Target, a peptidyl-prolyl cis-trans isomerase: MANRIAKIETNMGTIRFELLEEDAPKTTDNFIQLAGRGYYDGVIFHRVIDGFMIQGGDPTGTGRGGESAAGGRFADEINRGSELYRGAYTKGTVAMANAGPNTNGSQFFIMHADYALPPSYSKFGRVVEGQDIVDQIAKLKRDRNDRPLQDVRMEKVSIEPSNE

Starting design, a minibinder of 87 residues: DEEEKKMLSPISESSDEQSKEHFELLKELYEFNKEQGVKKKKIVKVFKKELKKLKERVEEEGEEDEEIKENLEEVLEEFEEFFESIQ

The site centres on a hydrophobic pocket lined by the target's Phe52, Phe109, Leu117 and Tyr121. The binder lays a loop across it, placing Pro10 in the pocket and making backbone hydrogen bonds to target Asn98 and Gly63. On one side, the binder's first helix meets target Ile49, Tyr115 and Arg142. On the other, its second helix covers the target loops around Gly100 and Pro118. All structures and effects described here come from computational prediction, not measurement.

Each step adds mutations to the reference, the best design so far, and they are carried forward only if the variant improves on it.

The first step, Ser12Ile/Leu25Lys, gives much lower predicted affinity. In the reference, binder Ser12 hydrogen-bonds to target Gln107 and pairs its backbone with Asn98, while binder Leu25 rests on target Gly100. Isoleucine removes a hydroxyl, and lysine brings charge to a close nonpolar contact. Either could be costly, but the variant cannot be placed reliably on the target, so its contacts are unknown.

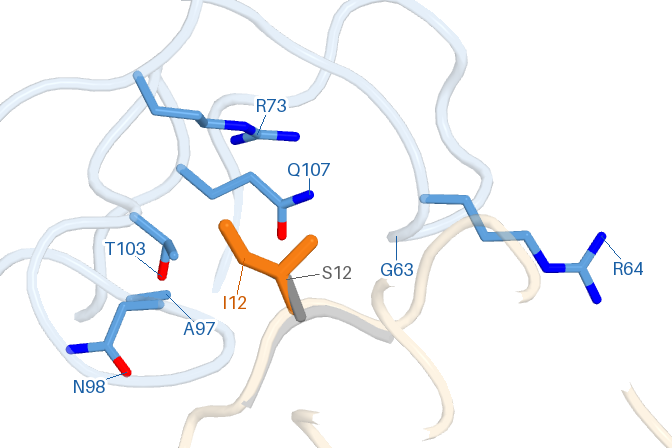
Ser12Ile near target Asn98 and Gln107, with the old side chain in gray, the new one in orange and target residues in blue. Dashes in these pictures mark polar contacts in a single prediction; only those that persist from model to model count as bonds in the text.

With Pro10Val/Phe32Leu, predicted binding is far weaker. Binder Pro10 sits against target Phe109, Leu117 and Tyr121, and binder Phe32 covers target Ala116, Leu117 and Pro118. No dependable bound structure emerges for the variant. Both replacements are still hydrophobic, which suggests that ring shape matters at one or both positions.

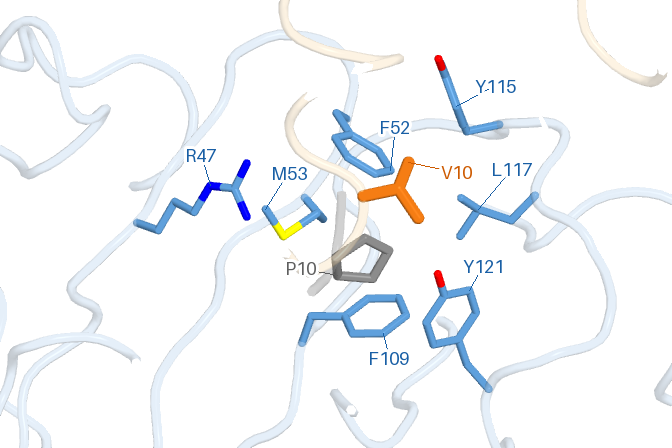
Pro10Val among target Phe52, Phe109, Leu117 and Tyr121.

Next comes Leu29Gln/Phe32Tyr, and predicted affinity drops sharply. These positions lie about a turn apart on the binder's second helix, and both original side chains touch target Pro118. Adding an amide and a hydroxyl may suit this nonpolar patch poorly, since polar groups give up water when buried. The new binding arrangement is too uncertain to confirm that.

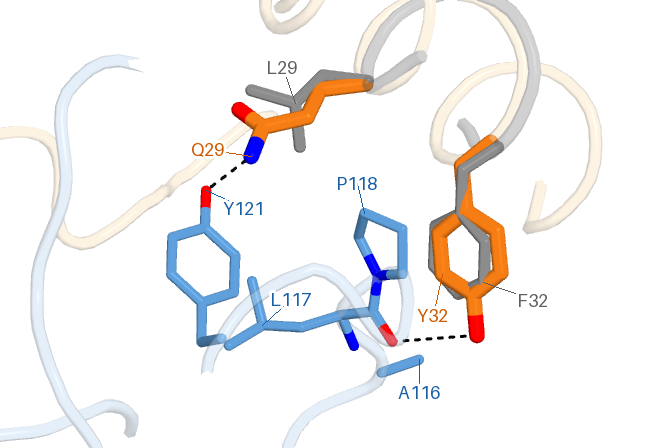
Leu29Gln and Phe32Tyr beside target Ala116, Leu117 and Pro118.

Glu2Met/His22Leu makes predicted binding much weaker. Binder Glu2 forms a salt bridge with target Arg142, which neutral methionine cannot do. Binder His22 bonds to target Ala99 through its backbone, an interaction leucine could in principle keep. Without a trustworthy model of the new complex, the two effects cannot be separated.

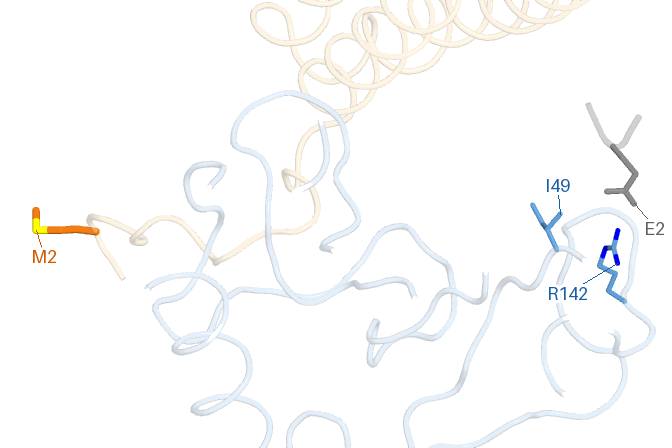
Glu2Met, overlaid on the reference pose, near target Ile49 and Arg142.

For Lys6Met/Ile11Trp, predicted affinity is lower. Binder Lys6 lies against target Ile49, Phe52 and Tyr115, a reminder that lysine offers a hydrocarbon stem as well as a charge. Ile11, in the binder's loop, only grazes target residues such as Arg47 and Gln55. A bulky tryptophan may be hard to fit there, although the variant's position on the target is unresolved.

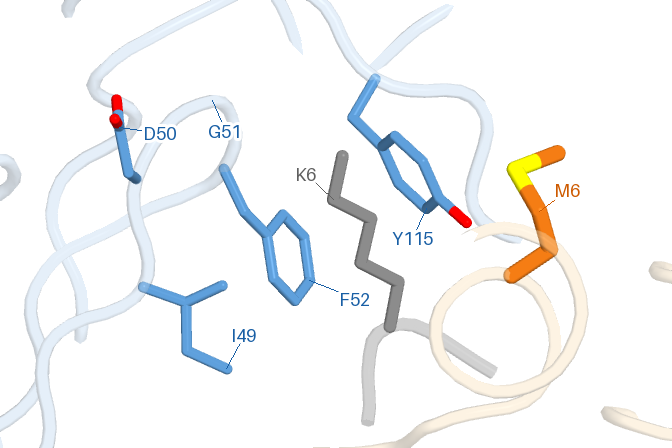
Lys6Met, overlaid on the reference pose, beside target Ile49, Phe52 and Tyr115.

Lys6Trp/Phe32Ile brings a large fall in predicted affinity. It alters the packing of both binder helices, the first against target Phe52 and Tyr115 and the second against target Ala116 to Pro118. A flexible chain becomes a rigid double ring, and a flat ring becomes a branched chain. Either might spoil the fit, and no reliable placement is found.

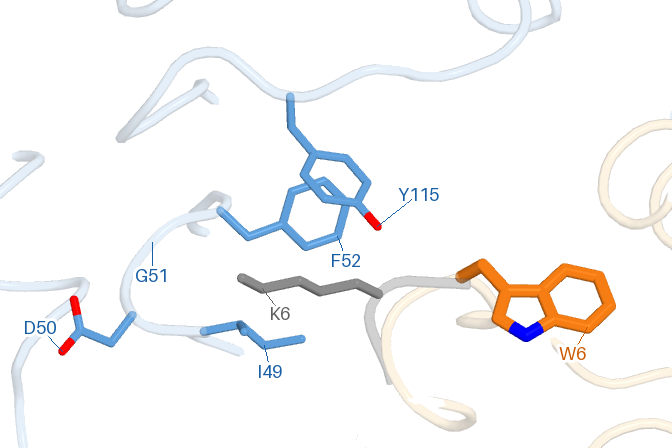
Lys6Trp on the reference pose, with target Ile49, Phe52 and Tyr115.

After Glu13Ala/Gln36Ala, predicted binding is far weaker. Binder Glu13 lies along target Arg64 and forms a salt bridge with it, whereas binder Gln36 scarcely reaches target Ala116. Alanine has neither the length nor the charge of glutamate, so position 13 is the likelier cause. That inference rests on the old contacts, as the new ones are uncertain.

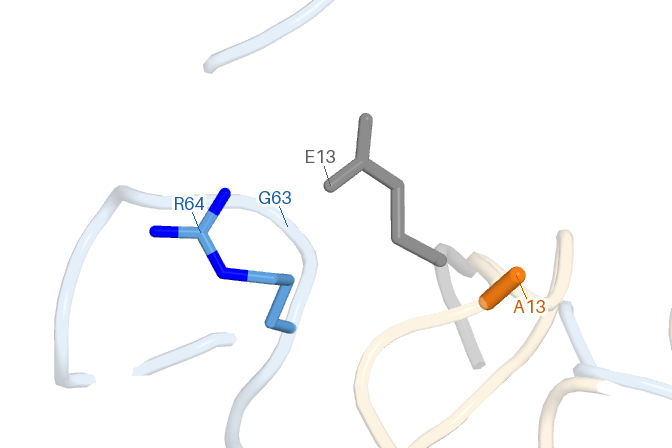
Glu13Ala, superimposed on the reference pose, next to target Gly63 and Arg64.

Glu13Met/Asn33Tyr gives higher predicted affinity. Binder Met13 gives up the salt bridge but keeps both the packing against target Arg64 and the backbone bond to Gly63, suggesting that length matters more here than charge. Binder Tyr33 brushes target Tyr115, Ala116 and Leu117, where asparagine makes no lasting contact. The loop also adjusts: binder Pro10 gains contact with target Phe52 as binder Lys6 and Ser9 lose it, and Ser9 now bonds to target Arg47 through its backbone. Neither mutation can take the credit alone, and both enter the reference.

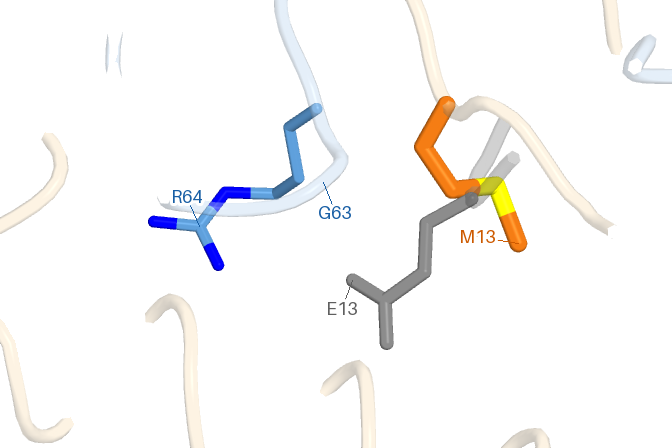
Glu13Met beside target Gly63 and Arg64.

On this background, Glu2Leu/Leu25Ser leaves predicted binding much weaker. Binder Leu2 loses the salt bridge to target Arg142 and finds no steady partner. Binder Ser25 only skims target Ala99 and Gly100, where leucine packs against the glycine. Because glycine has no side chain, the binder probably has to supply the reach. A salt bridge from binder Glu21 to target Arg73 disappears too.

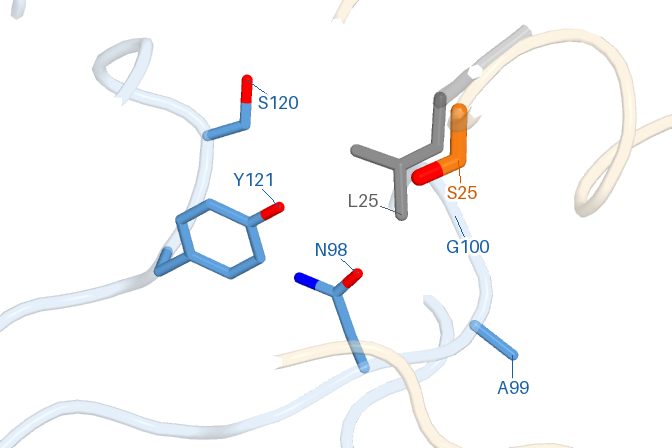
Leu25Ser near target Ala99, Gly100 and Tyr121.

Ser9Val/Ser12Leu lowers predicted affinity. Binder Val9 now touches target Phe52, Leu117 and Tyr121, and binder Leu12 adds target Ala99 to its existing contacts with Asn98 and Gln107. However, the binder's backbone bonds from position 9 to target Arg47 and from Ile11 to target Gln55 are lost, as is the bridge from binder Glu21 to target Arg73. The extra hydrophobic contact apparently fails to repay the polar interactions lost.

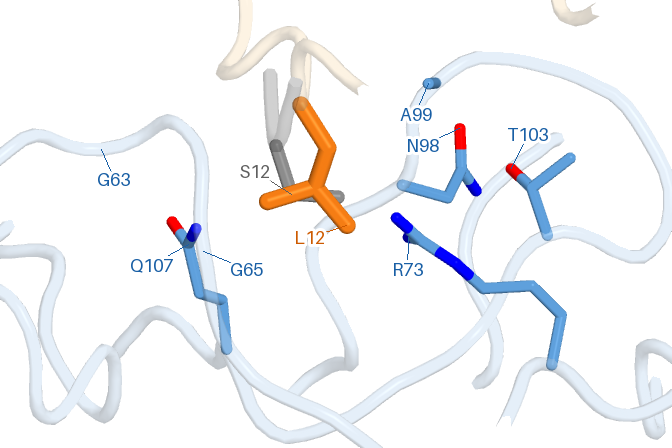
Ser12Leu among target Asn98, Ala99 and Gln107.

With Leu29Trp/Phe32Val, predicted affinity is far lower. The binder's Leu29 and Phe32 share the surface of target Pro118, and this step enlarges one while shrinking the other. The variant has no well-defined binding mode. Plausibly, bulk cannot simply be moved from one helical turn to the next, and valine is also a poor helix former.

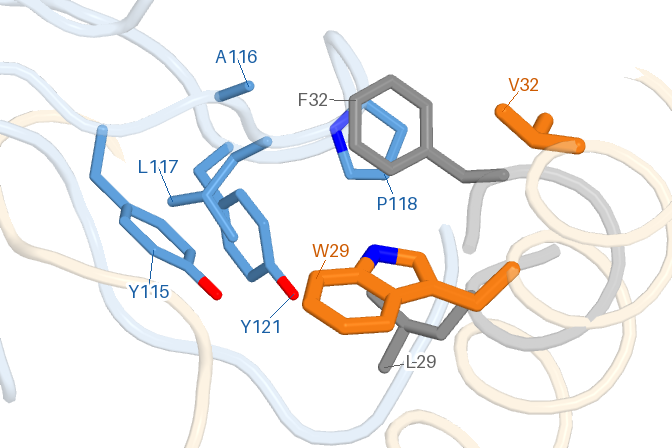
Leu29Trp and Phe32Val, overlaid on the reference pose, by target Ala116, Leu117 and Pro118.

Glu2Asp/Glu21Phe weakens predicted binding greatly. In the reference, binder Glu2 pairs with target Arg142, while binder Glu21 pairs with target Arg73 and rests on Gly100 and Thr103. Aspartate keeps the charge but shortens the reach, and phenylalanine removes the charge entirely. Both bridges may therefore suffer, though the new complex is too uncertain to inspect.

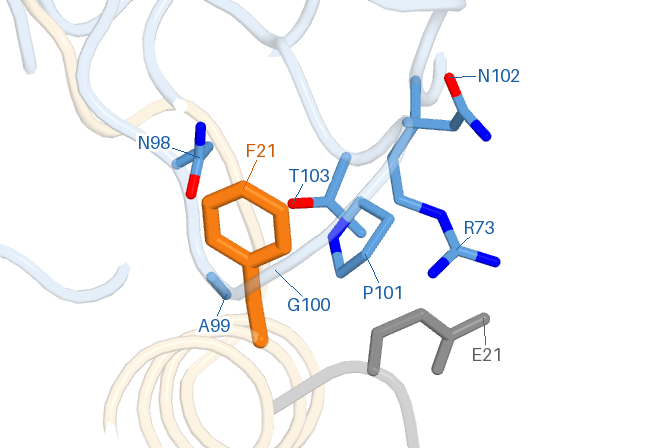
Glu21Phe on the reference pose, near target Arg73, Gly100 and Thr103.

For Ser9Gly/Ser14Pro, predicted binding is stronger. Binder Gly9 keeps the backbone bond to target Arg47, and binder position 14 merely trades a faint contact with target Arg64 for one with Ala99. The first helix gains interactions: binder Glu3 bonds to target Tyr115, binder Lys5 makes a backbone bond to target Arg47, and binder Lys6 packs against target Ile49 while losing its bond to Tyr115. Glycine permits unusual backbone angles and proline restricts motion, so together they may help the loop adopt its bound shape. Both join the reference.

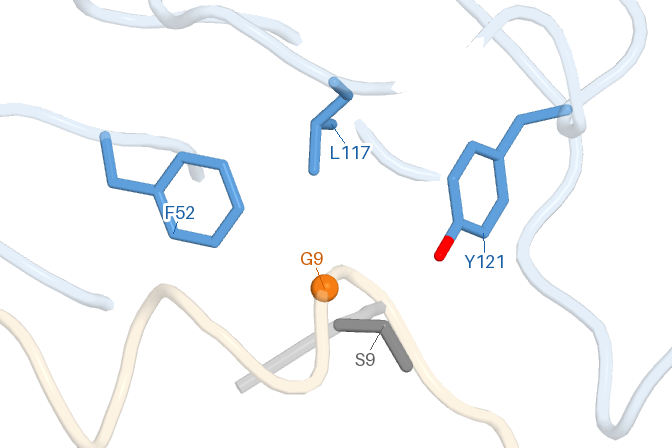
Ser9Gly near target Phe52, Leu117 and Tyr121.

Lys20Glu/Glu50Tyr results in lower predicted affinity. These positions, on the binder's second and third helices, have no persistent contact with the target before or after mutation. Elsewhere, binder Lys6 moves from target Ile49 to Gly51, binder Ser12 loses packing against target Asn98, and binder Glu61 gains a salt bridge to target Arg64. The contacts do not clearly explain the result.

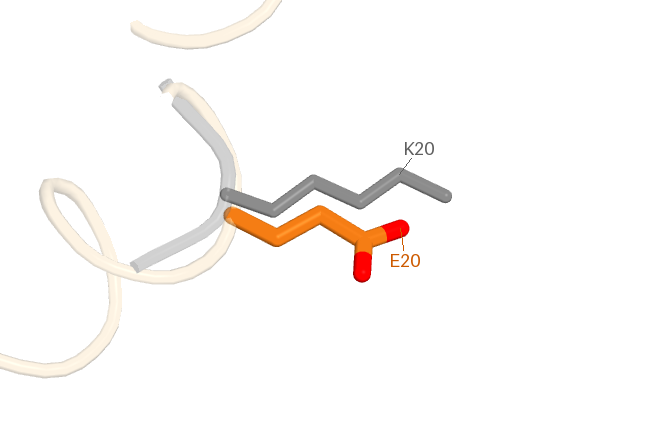
Lys20Glu, with no target residue close enough to be drawn.

Under Glu17Ile/Gln18Arg, predicted binding is weaker. Binder Ile17 gains packing against target Ala99 and Thr103, but binder Arg18 gives up the glutamine's contact with that threonine. Farther away, binder Glu3, Lys6 and Pro10 lose contacts with target Tyr115, Ile49 and Leu117, respectively. Although other contacts form, the losses at the pocket and first helix may outweigh them.

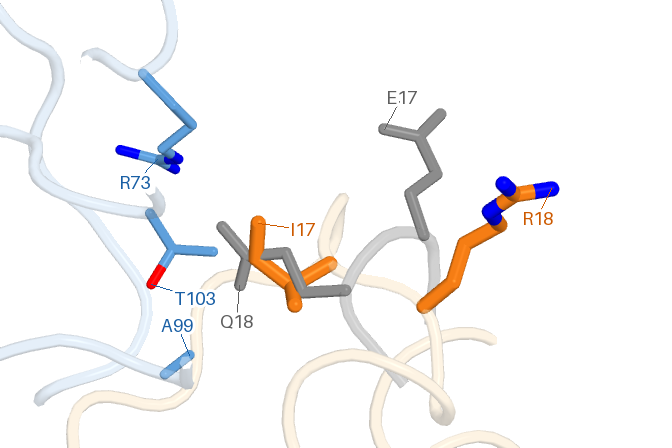
Glu17Ile and Gln18Arg near target Arg73, Ala99 and Thr103.

Met13Asp/Leu25Thr sends predicted affinity much lower. Binder Asp13 retains the backbone bond to target Gly63 and the packing against Gly63 and Arg64. Binder Thr25, however, makes only glancing contact with target Gly100, Pro101 and Tyr121. This resembles the earlier serine variant and points to a need for leucine's nonpolar reach, though the shorter side chain at position 13 may contribute.

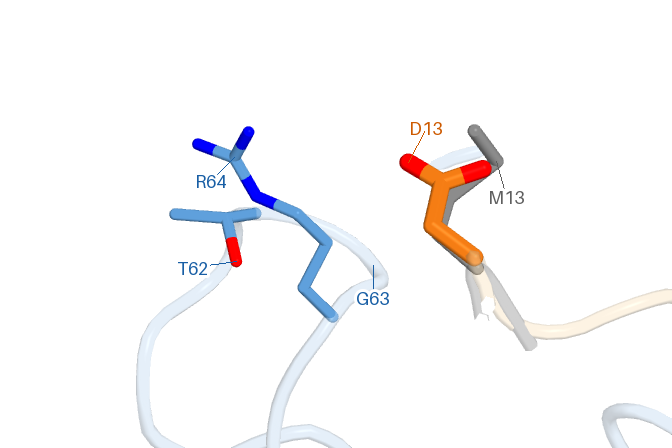
Met13Asp beside target Thr62, Gly63 and Arg64.

With Lys6Glu/Leu8Tyr, predicted binding is far weaker. Glutamate offers less hydrocarbon than binder Lys6 to target Ile49, Phe52 and Tyr115, and it may be repelled by nearby target Asp50. Binder Leu8 has only a marginal contact with target Tyr121, so the effect of a ring there is hard to judge. The variant cannot be positioned with any certainty.

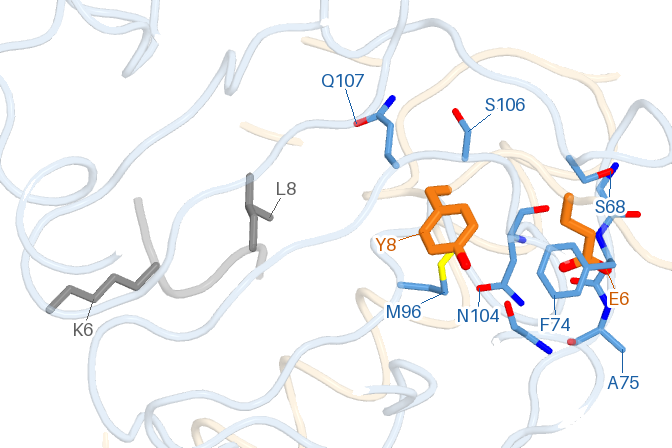
Lys6Glu and Leu8Tyr, overlaid on the reference pose, with target residues including Arg73, Phe74 and Gln107.

Gln18Arg/Gln36Lys yields much lower predicted affinity. Binder Arg18 again loses the contact with target Thr103. The binder shifts on the target, its Lys6 leaves target Ile49, and its position 36 now grazes target Arg86 instead of Ala116. Added positive charge may be unwelcome on this arginine-rich surface, but neither mutation is tested alone.

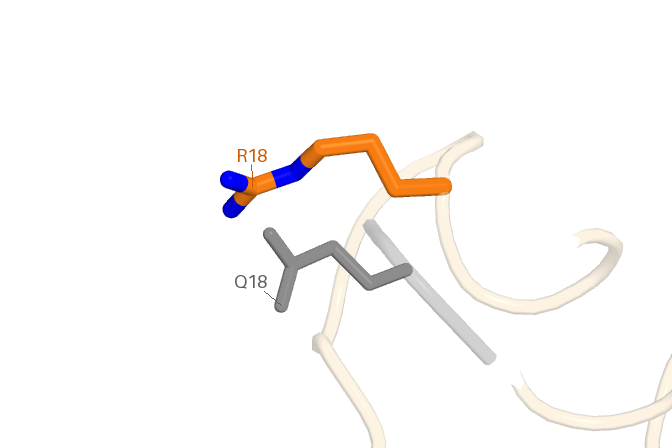
Gln18Arg, with the reference binder laid onto the new pose and no target residue close enough to be drawn.

The best design overall carries Ser9Gly/Glu13Met/Ser14Pro/Asn33Tyr. Its predicted affinity is much higher than that of the starting design, and its interface is modelled with confidence.

Final sequence: DEEEKKMLGPISMPSDEQSKEHFELLKELYEFYKEQGVKKKKIVKVFKKELKKLKERVEEEGEEDEEIKENLEEVLEEFEEFFESIQ

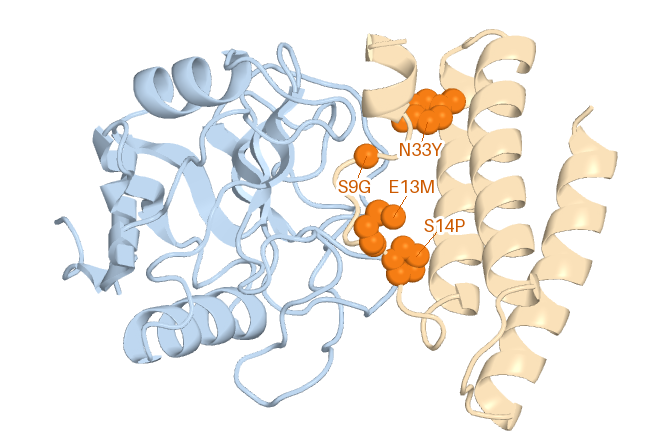
The whole final complex, with the target in pale blue, the binder in pale orange and side chains that differ from the start as orange spheres.

Since mutations always come in pairs here, preferences at single positions remain inferences. The predictions favor a binder loop that seats Pro10 among target Phe52, Phe109, Leu117 and Tyr121 while making backbone hydrogen bonds to target Arg47, Gln55, Gly63 and Asn98. Within that loop they favor glycine at 9 together with proline at 14, a small polar serine at 12, glutamine at 18, and a long side chain at 13, which need not be charged.

On the binder's first helix, they favor Glu2 reaching target Arg142 and Lys6 lying across target Ile49, Phe52 and Tyr115. On the second, they favor Glu21 by target Thr103, nonpolar Leu25 over target Gly100, and Leu29 with aromatic Phe32 around target Pro118, with binder Tyr33 at the edge. The changes to avoid are polar or reshaped side chains at binder positions 25, 29 and 32, arginine at 18, and extra loop bulk that gains packing at the expense of backbone hydrogen bonds.